Designing a minibinder against an ArpU family phage transcriptional regulator

The surface this binder covers has two parts: an extended loop with exposed backbone, and a neighboring, largely hydrophobic patch of helices bordered by another loop. It belongs to a phage transcriptional regulator of the ArpU family, from Bacillota. The 92-residue minibinder lays its first strand along the extended loop and its second helix across the patch.

Target sequence: MDYMELFEPVDEVQTARNVRNFFNKDLDKLLRMANEVPSFLRSPVIDDMPKSPSFKNGSEEILVNHFESKSYIAKNILIGVSKALNNCRLIHKQILIAKYLDDMYDWQIMQRLNYEKTRYAELKVNALNEFADRLEVQPDCPNLHVYIKKNGNQTEN

Starting binder sequence: DNFDKVRARLILERDDGITTATVTFEPRAPEYVQIARNSAEKVEKRVKEKFPDLSVSLSREGDKAIVKIIGPIDGLILISIFEIILDVLSEN

Folding the sequences together gives this model.
Amino acid sequence: MDYMELFEPVDEVQTARNVRNFFNKDLDKLLRMANEVPSFLRSPVIDDMPKSPSFKNGSEEILVNHFESKSYIAKNILIGVSKALNNCRLIHKQILIAKYLDDMYDWQIMQRLNYEKTRYAELKVNALNEFADRLEVQPDCPNLHVYIKKNGNQTEN
Amino acid sequence: DNFDKVRARLILERDDGITTATVTFEPRAPEYVQIARNSAEKVEKRVKEKFPDLSVSLSREGDKAIVKIIGPIDGLILISIFEIILDVLSEN
């Protein structure tokens, strides 16, 4: 029955952990590198934003200088984060923004959105996993999924 | 630091999920050739240590020293590589 699976099996709990770590550890670093504020991530990308060097096929030259190229790379990742957030289902987007951009406690988000604890916990895990799906397809953005191991010595971040 | 002695360039080539990052260290004058070579050696070593799953190699083309890094390089890894290059060039 192996071919009946359309996608590689995902460890949803570990994937959610990776997404939480990305928001809590990497996002602030990226915002500082790009000299951006968290509100940058809420808005749809509509401008002449720096292009990502992650086109599927092709080449790009990046000149190394003290900080401009690092800021450029960080900003490209942030554009992908913004697109991933905005493409999530509305309820997932609302939970992620409230939790990780607005720093709300879970009980505040539950009260704001009028959800019971069990339903909110399910939605939060689903929101984190959808974000990973949406982020993976963005140029230069990391794949935050953890796949179910079979018999490997594979390590996932 | 060595920013006024060595010019560093990074070229990314992407082909079907594999990225080749080619870092070129060009001496700005002939007396800086060894600094360029030492810089490339330091970068190659540090990238191997931090990202053991990436393929990293050294080569030379005339006075230029080249570090070629091959693998699944996302933007976070690229930032780390860039930080390594900047750190190496900041050292005396």

All structures and binding effects described here are computed, and none is measured. Each variant is compared with the reference, meaning the best design so far, which is initially the starting sequence. Mutations are always in the binder.

L10I puts a beta-branched side chain in the first strand, where L10 makes a backbone hydrogen bond with target I62. Predicted binding is about the same. The bond survives and I10 reaches target V64, while binder L12 gains target I62 and binder I11 loses target E61, so the changes may cancel out.

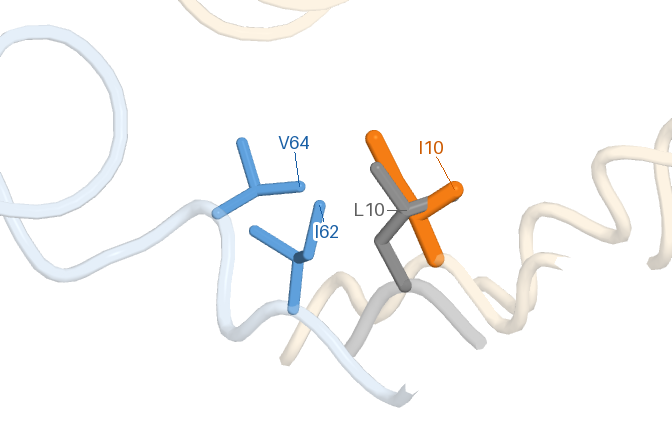
L10I beside target I62 and V64, with the old side chain gray, the new one orange and target residues blue. Each close-up shows one of several predicted models, with close polar atoms joined by dashes; the description keeps to bonds found in a majority of the models.

I79Q places a polar amide in the second helix, where I79 rests against target M33, I73 and A74. This variant is predicted to bind far worse, and no reliable bound arrangement emerges. The likely cost is burying an amide among hydrophobic side chains that cannot hydrogen bond with it.

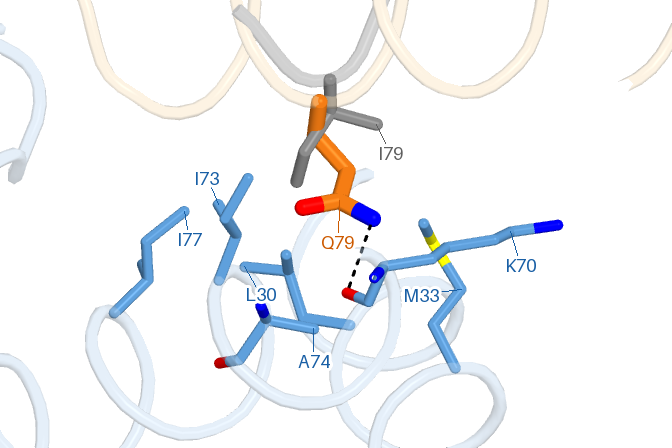
I79Q among target L30, M33, K70, I73, A74 and I77.

D15N removes the charge from a loop residue that only grazes target K56 and N57. The predicted stability of the complex hardly moves. The asparagine is just as peripheral, which suggests that this charge matters little.

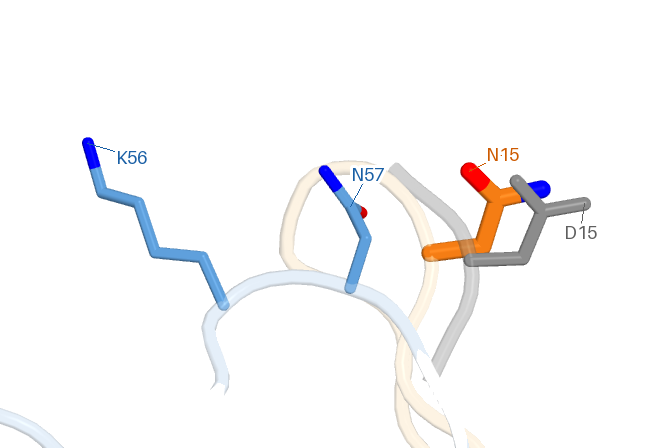
D15N near target K56 and N57.

D74S shortens and neutralizes the residue just before the second helix, which touches target P142. The mutation is predicted to destabilize the complex, and the binder's placement becomes uncertain. Aspartate often caps the start of a helix, and serine may be an incomplete substitute here.

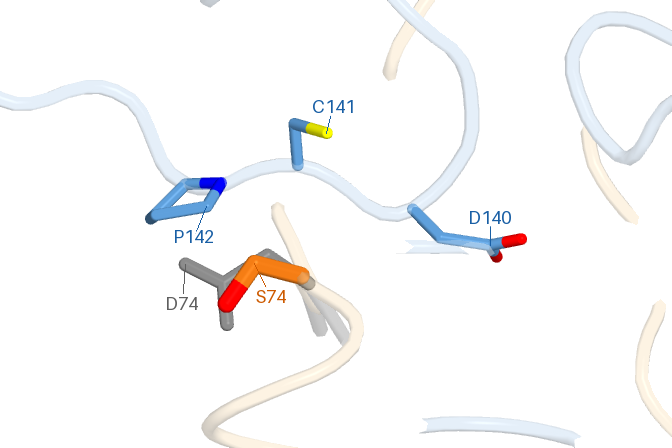
D74S with target D140, C141 and P142.

A8V enlarges a first-strand residue that lies against target V64. There is no real change in predicted binding. V8 keeps that contact and adds a backbone hydrogen bond to the same residue, so there seems to be room for valine but little reward.

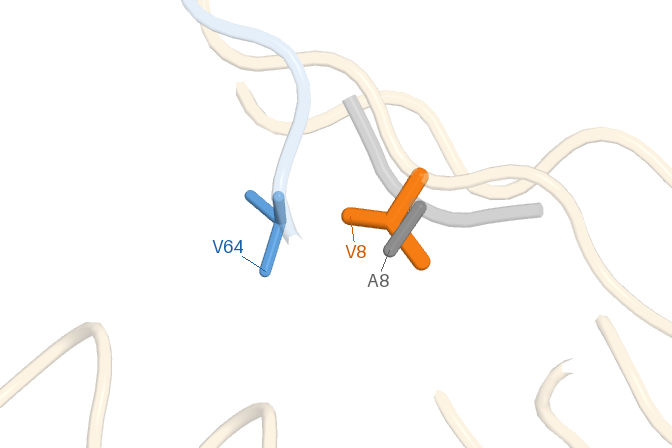
A8V next to target V64.

L12V trims a strand residue whose backbone hydrogen bonds with that of target E60. The variant is predicted to bind about as well as the reference. V12 retains the bond and touches target F55, a contact that apparently adds little.

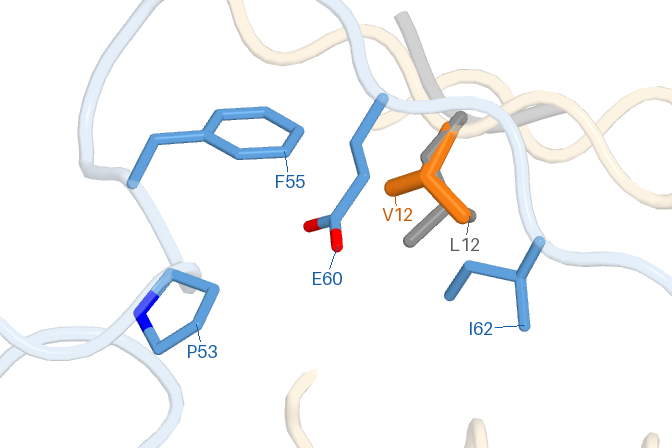
L12V with target P53, F55, E60 and I62.

L12N makes the same backbone partner of target E60 polar. Predicted binding again holds level. The hydrogen bond persists, and the leucine side chain therefore seems to contribute little of its own.

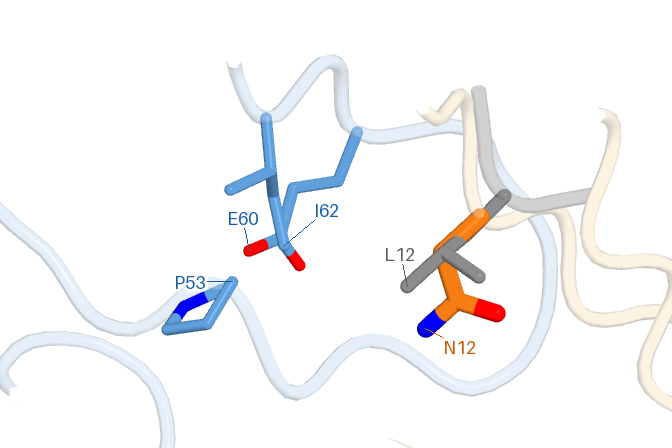
L12N with target P53, E60 and I62.

I79H puts an imidazole ring where isoleucine meets target M33, I73 and A74. It is predicted to destabilize the complex severely, leaving no dependable binding geometry. Like glutamine, histidine is more polar than isoleucine and differently shaped, so both results suggest that this patch needs an aliphatic partner.

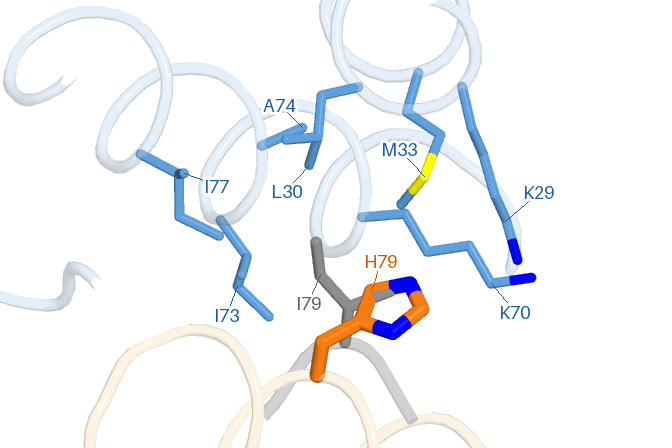
I79H among target residues including L30, M33, I73, A74 and I77.

R14E reverses the charge of a strand residue that forms a salt bridge with target D140, touches target F55 and bonds to the backbone of target G58. Predicted binding is essentially unchanged. E14 trades those interactions for contact with target K56, binder D16 loses its hydrogen bond to target N57, and binder L78 picks up target F55. This edge of the interface seems able to rearrange at little cost.

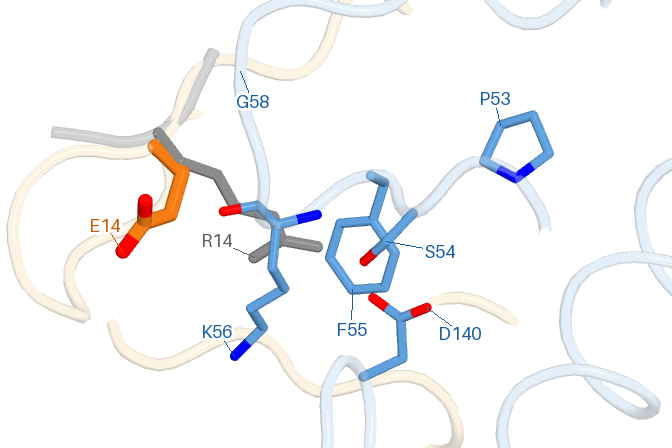
R14E with target residues including F55, K56, G58 and D140.

R14K keeps the positive charge where arginine meets target F55, G58 and D140. It too is neutral for predicted binding. K14 holds only the backbone bond to target G58, further suggesting that the salt bridge is dispensable, as exposed ones often are.

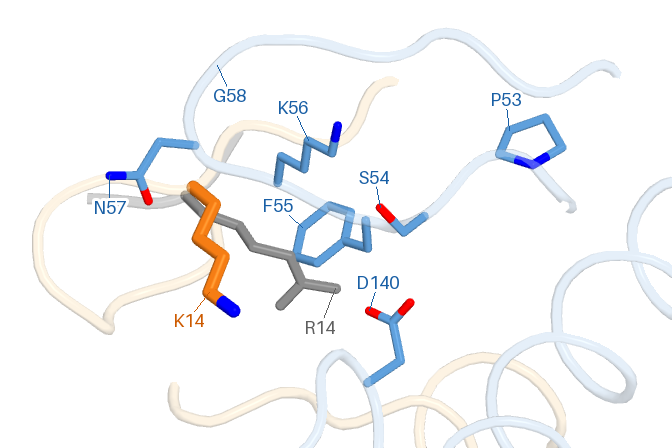
R14K with target residues including F55, N57, G58 and D140.

L12P puts proline in the first strand, removing the amide hydrogen of the residue that pairs with target E60. This variant is predicted to bind better and becomes the reference. P12 leans on target I62, while the hydrogen bond to target E60 disappears, as do those from binder R14 to target G58 and binder D16 to target N57. The contacts alone do not explain the gain. Since valine and asparagine make no difference, proline's restricted backbone may favor a useful local shape.

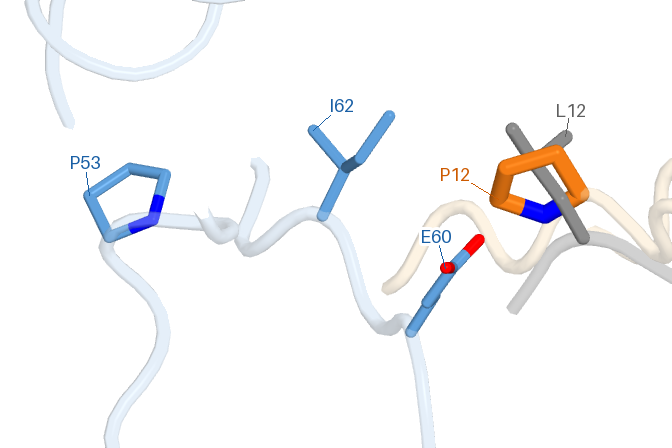
L12P with target P53, E60 and I62.

D16G, added to L12P, removes the side chain of a loop residue that now has no persistent target contact. The mutation is predicted to stabilize the complex and is carried forward. G16 makes no lasting contact either, so the cause is unclear, though glycine may let the loop turn with less strain.

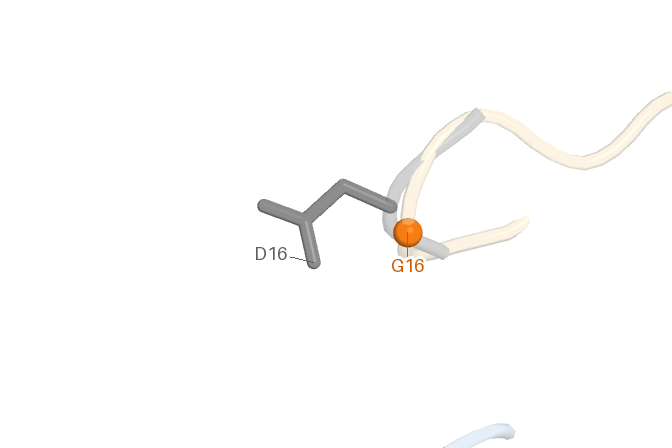
D16G in the binder, with no target residue close enough to be drawn.

F82V shrinks a second-helix residue whose ring spans target I62, V64, S69, K70 and I73. The result is predicted to bind far better, and F82V joins L12P and D16G in the reference. V82 touches only target K70. Elsewhere, binder R7 gains target L63 and binder L86 gains target H66, while binder F3 loses target N65. The ring may have been a wedge, with valine letting the surrounding surfaces settle together.

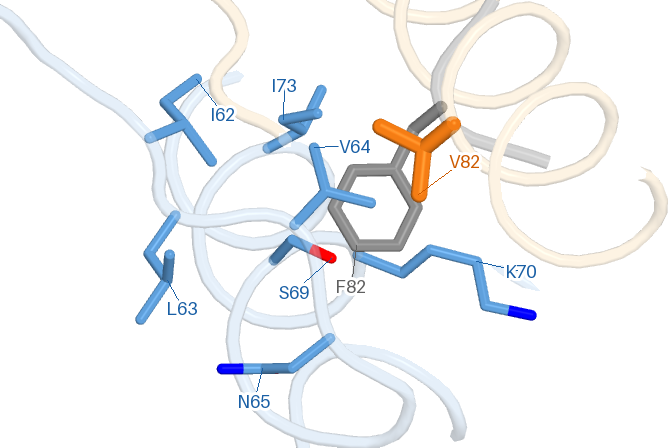
F82V among target residues including I62, V64, S69, K70 and I73.

V82I adds one carbon to the valine lying against target K70. The variant is predicted to bind worse, so valine stays. I82 reaches target S69 as well as K70, and binder R9 gains contact with target E61. Both isoleucine and phenylalanine touch more of the target than valine yet fare worse, which suggests that space here is tight.

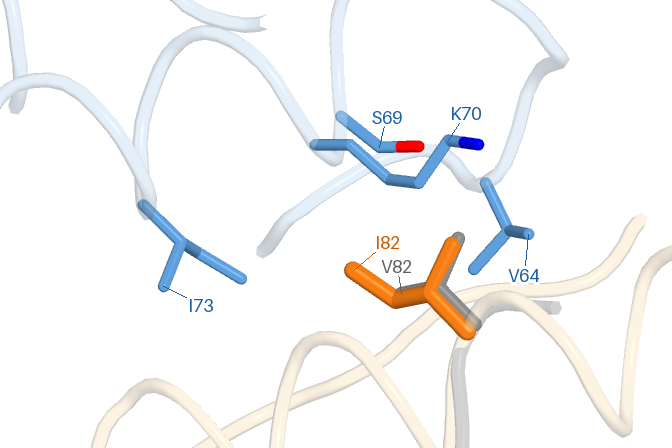
V82I with target V64, S69, K70 and I73.

D74Y swaps the aspartate beside target P142 for a large aromatic residue. A large destabilization of the complex is predicted. Y74 still touches target P142, but the binder's strand contacts shift: R9 trades packing against target L63 for E61, P12 loses target E60, and R14 gives up a salt bridge with target E60 to touch target P139 and hydrogen bond to its backbone. Disturbing the start of the helix may alter how the whole binder sits.

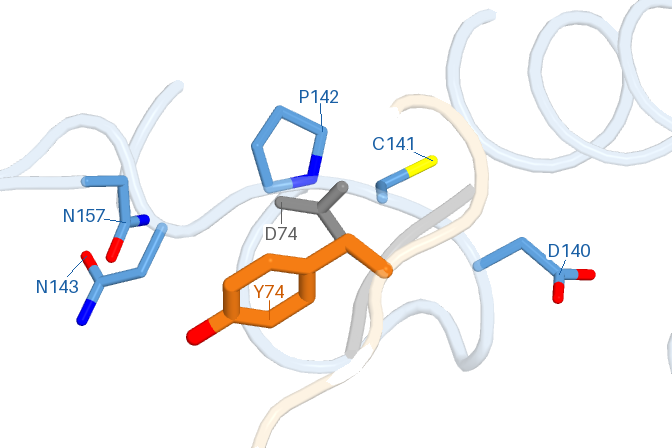
D74Y with target residues including D140, C141 and P142.

D74I offers target P142 a branched aliphatic neighbor in place of the same aspartate. It is also predicted to bind far worse. That contact remains, but binder R9 shifts as it does with tyrosine, and binder P12 and R14 again lose their interactions with target E60. A capping role would fit every substitution here, since serine, which can also cap a helix, costs the least.

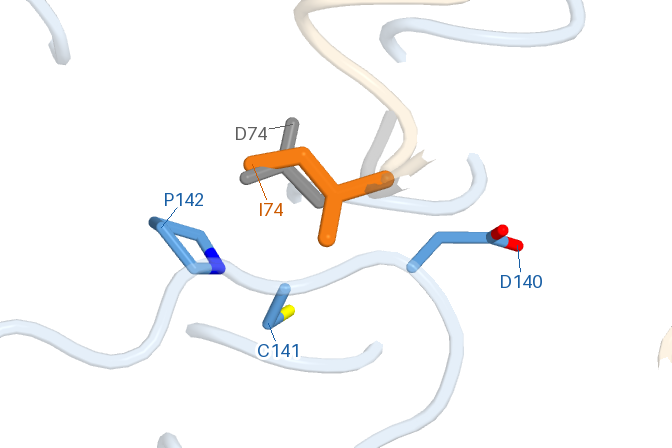
D74I with target D140, C141 and P142.

G75H adds a side chain at the start of the second helix, where glycine hydrogen bonds to the backbone of target D140. The mutation is predicted to destabilize the complex greatly, and the binder cannot be placed with confidence. The close approach of the backbones probably leaves no room for a ring.

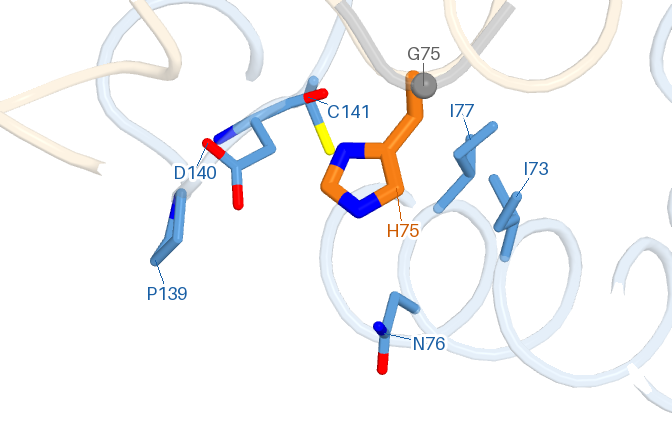
G75H among target I73, N76, I77, P139, D140 and C141.

The best design overall carries L12P, D16G and F82V. It is predicted to bind far better than the start, with a confidently modelled interface.

Final binder sequence: DNFDKVRARLIPERDGGITTATVTFEPRAPEYVQIARNSAEKVEKRVKEKFPDLSVSLSREGDKAIVKIIGPIDGLILISIVEIILDVLSEN

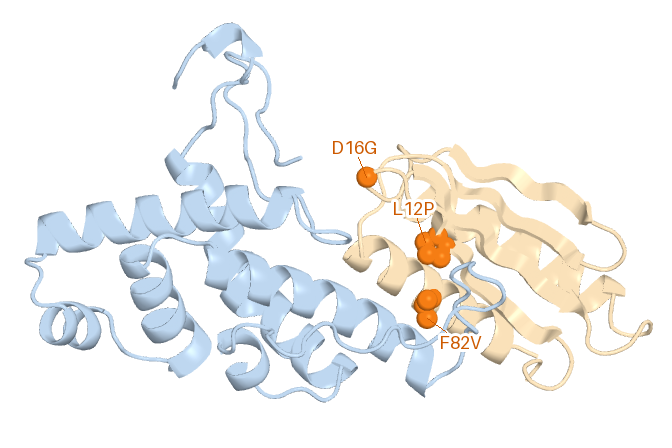
The final complex, with the target pale blue, the binder pale orange and side chains that differ from the start as orange spheres.

For this target, the predictions favor a strand that pairs with the extended loop, alongside a helix that covers the hydrophobic patch. In the final model, binder A8 and L10 bond to the backbones of target V64 and I62, and binder I79 sits against target M33, I73 and A74. Binder L76, L78, I85 and L86 extend the hydrophobic face, and binder E83 forms a salt bridge with target K70, though no variant tests these supporting positions.

On the binder, the predictions favor aspartate at 74, glycine at 75, an aliphatic side chain at 79 and a small hydrophobic one such as valine at 82, together with proline at 12 and glycine at 16. They tolerate the substitutions tried at 8, 10, 14 and 15. They argue against polar residues at 79, hydrophobic replacements at 74, a bulky side chain at 75, and going larger than valine at 82.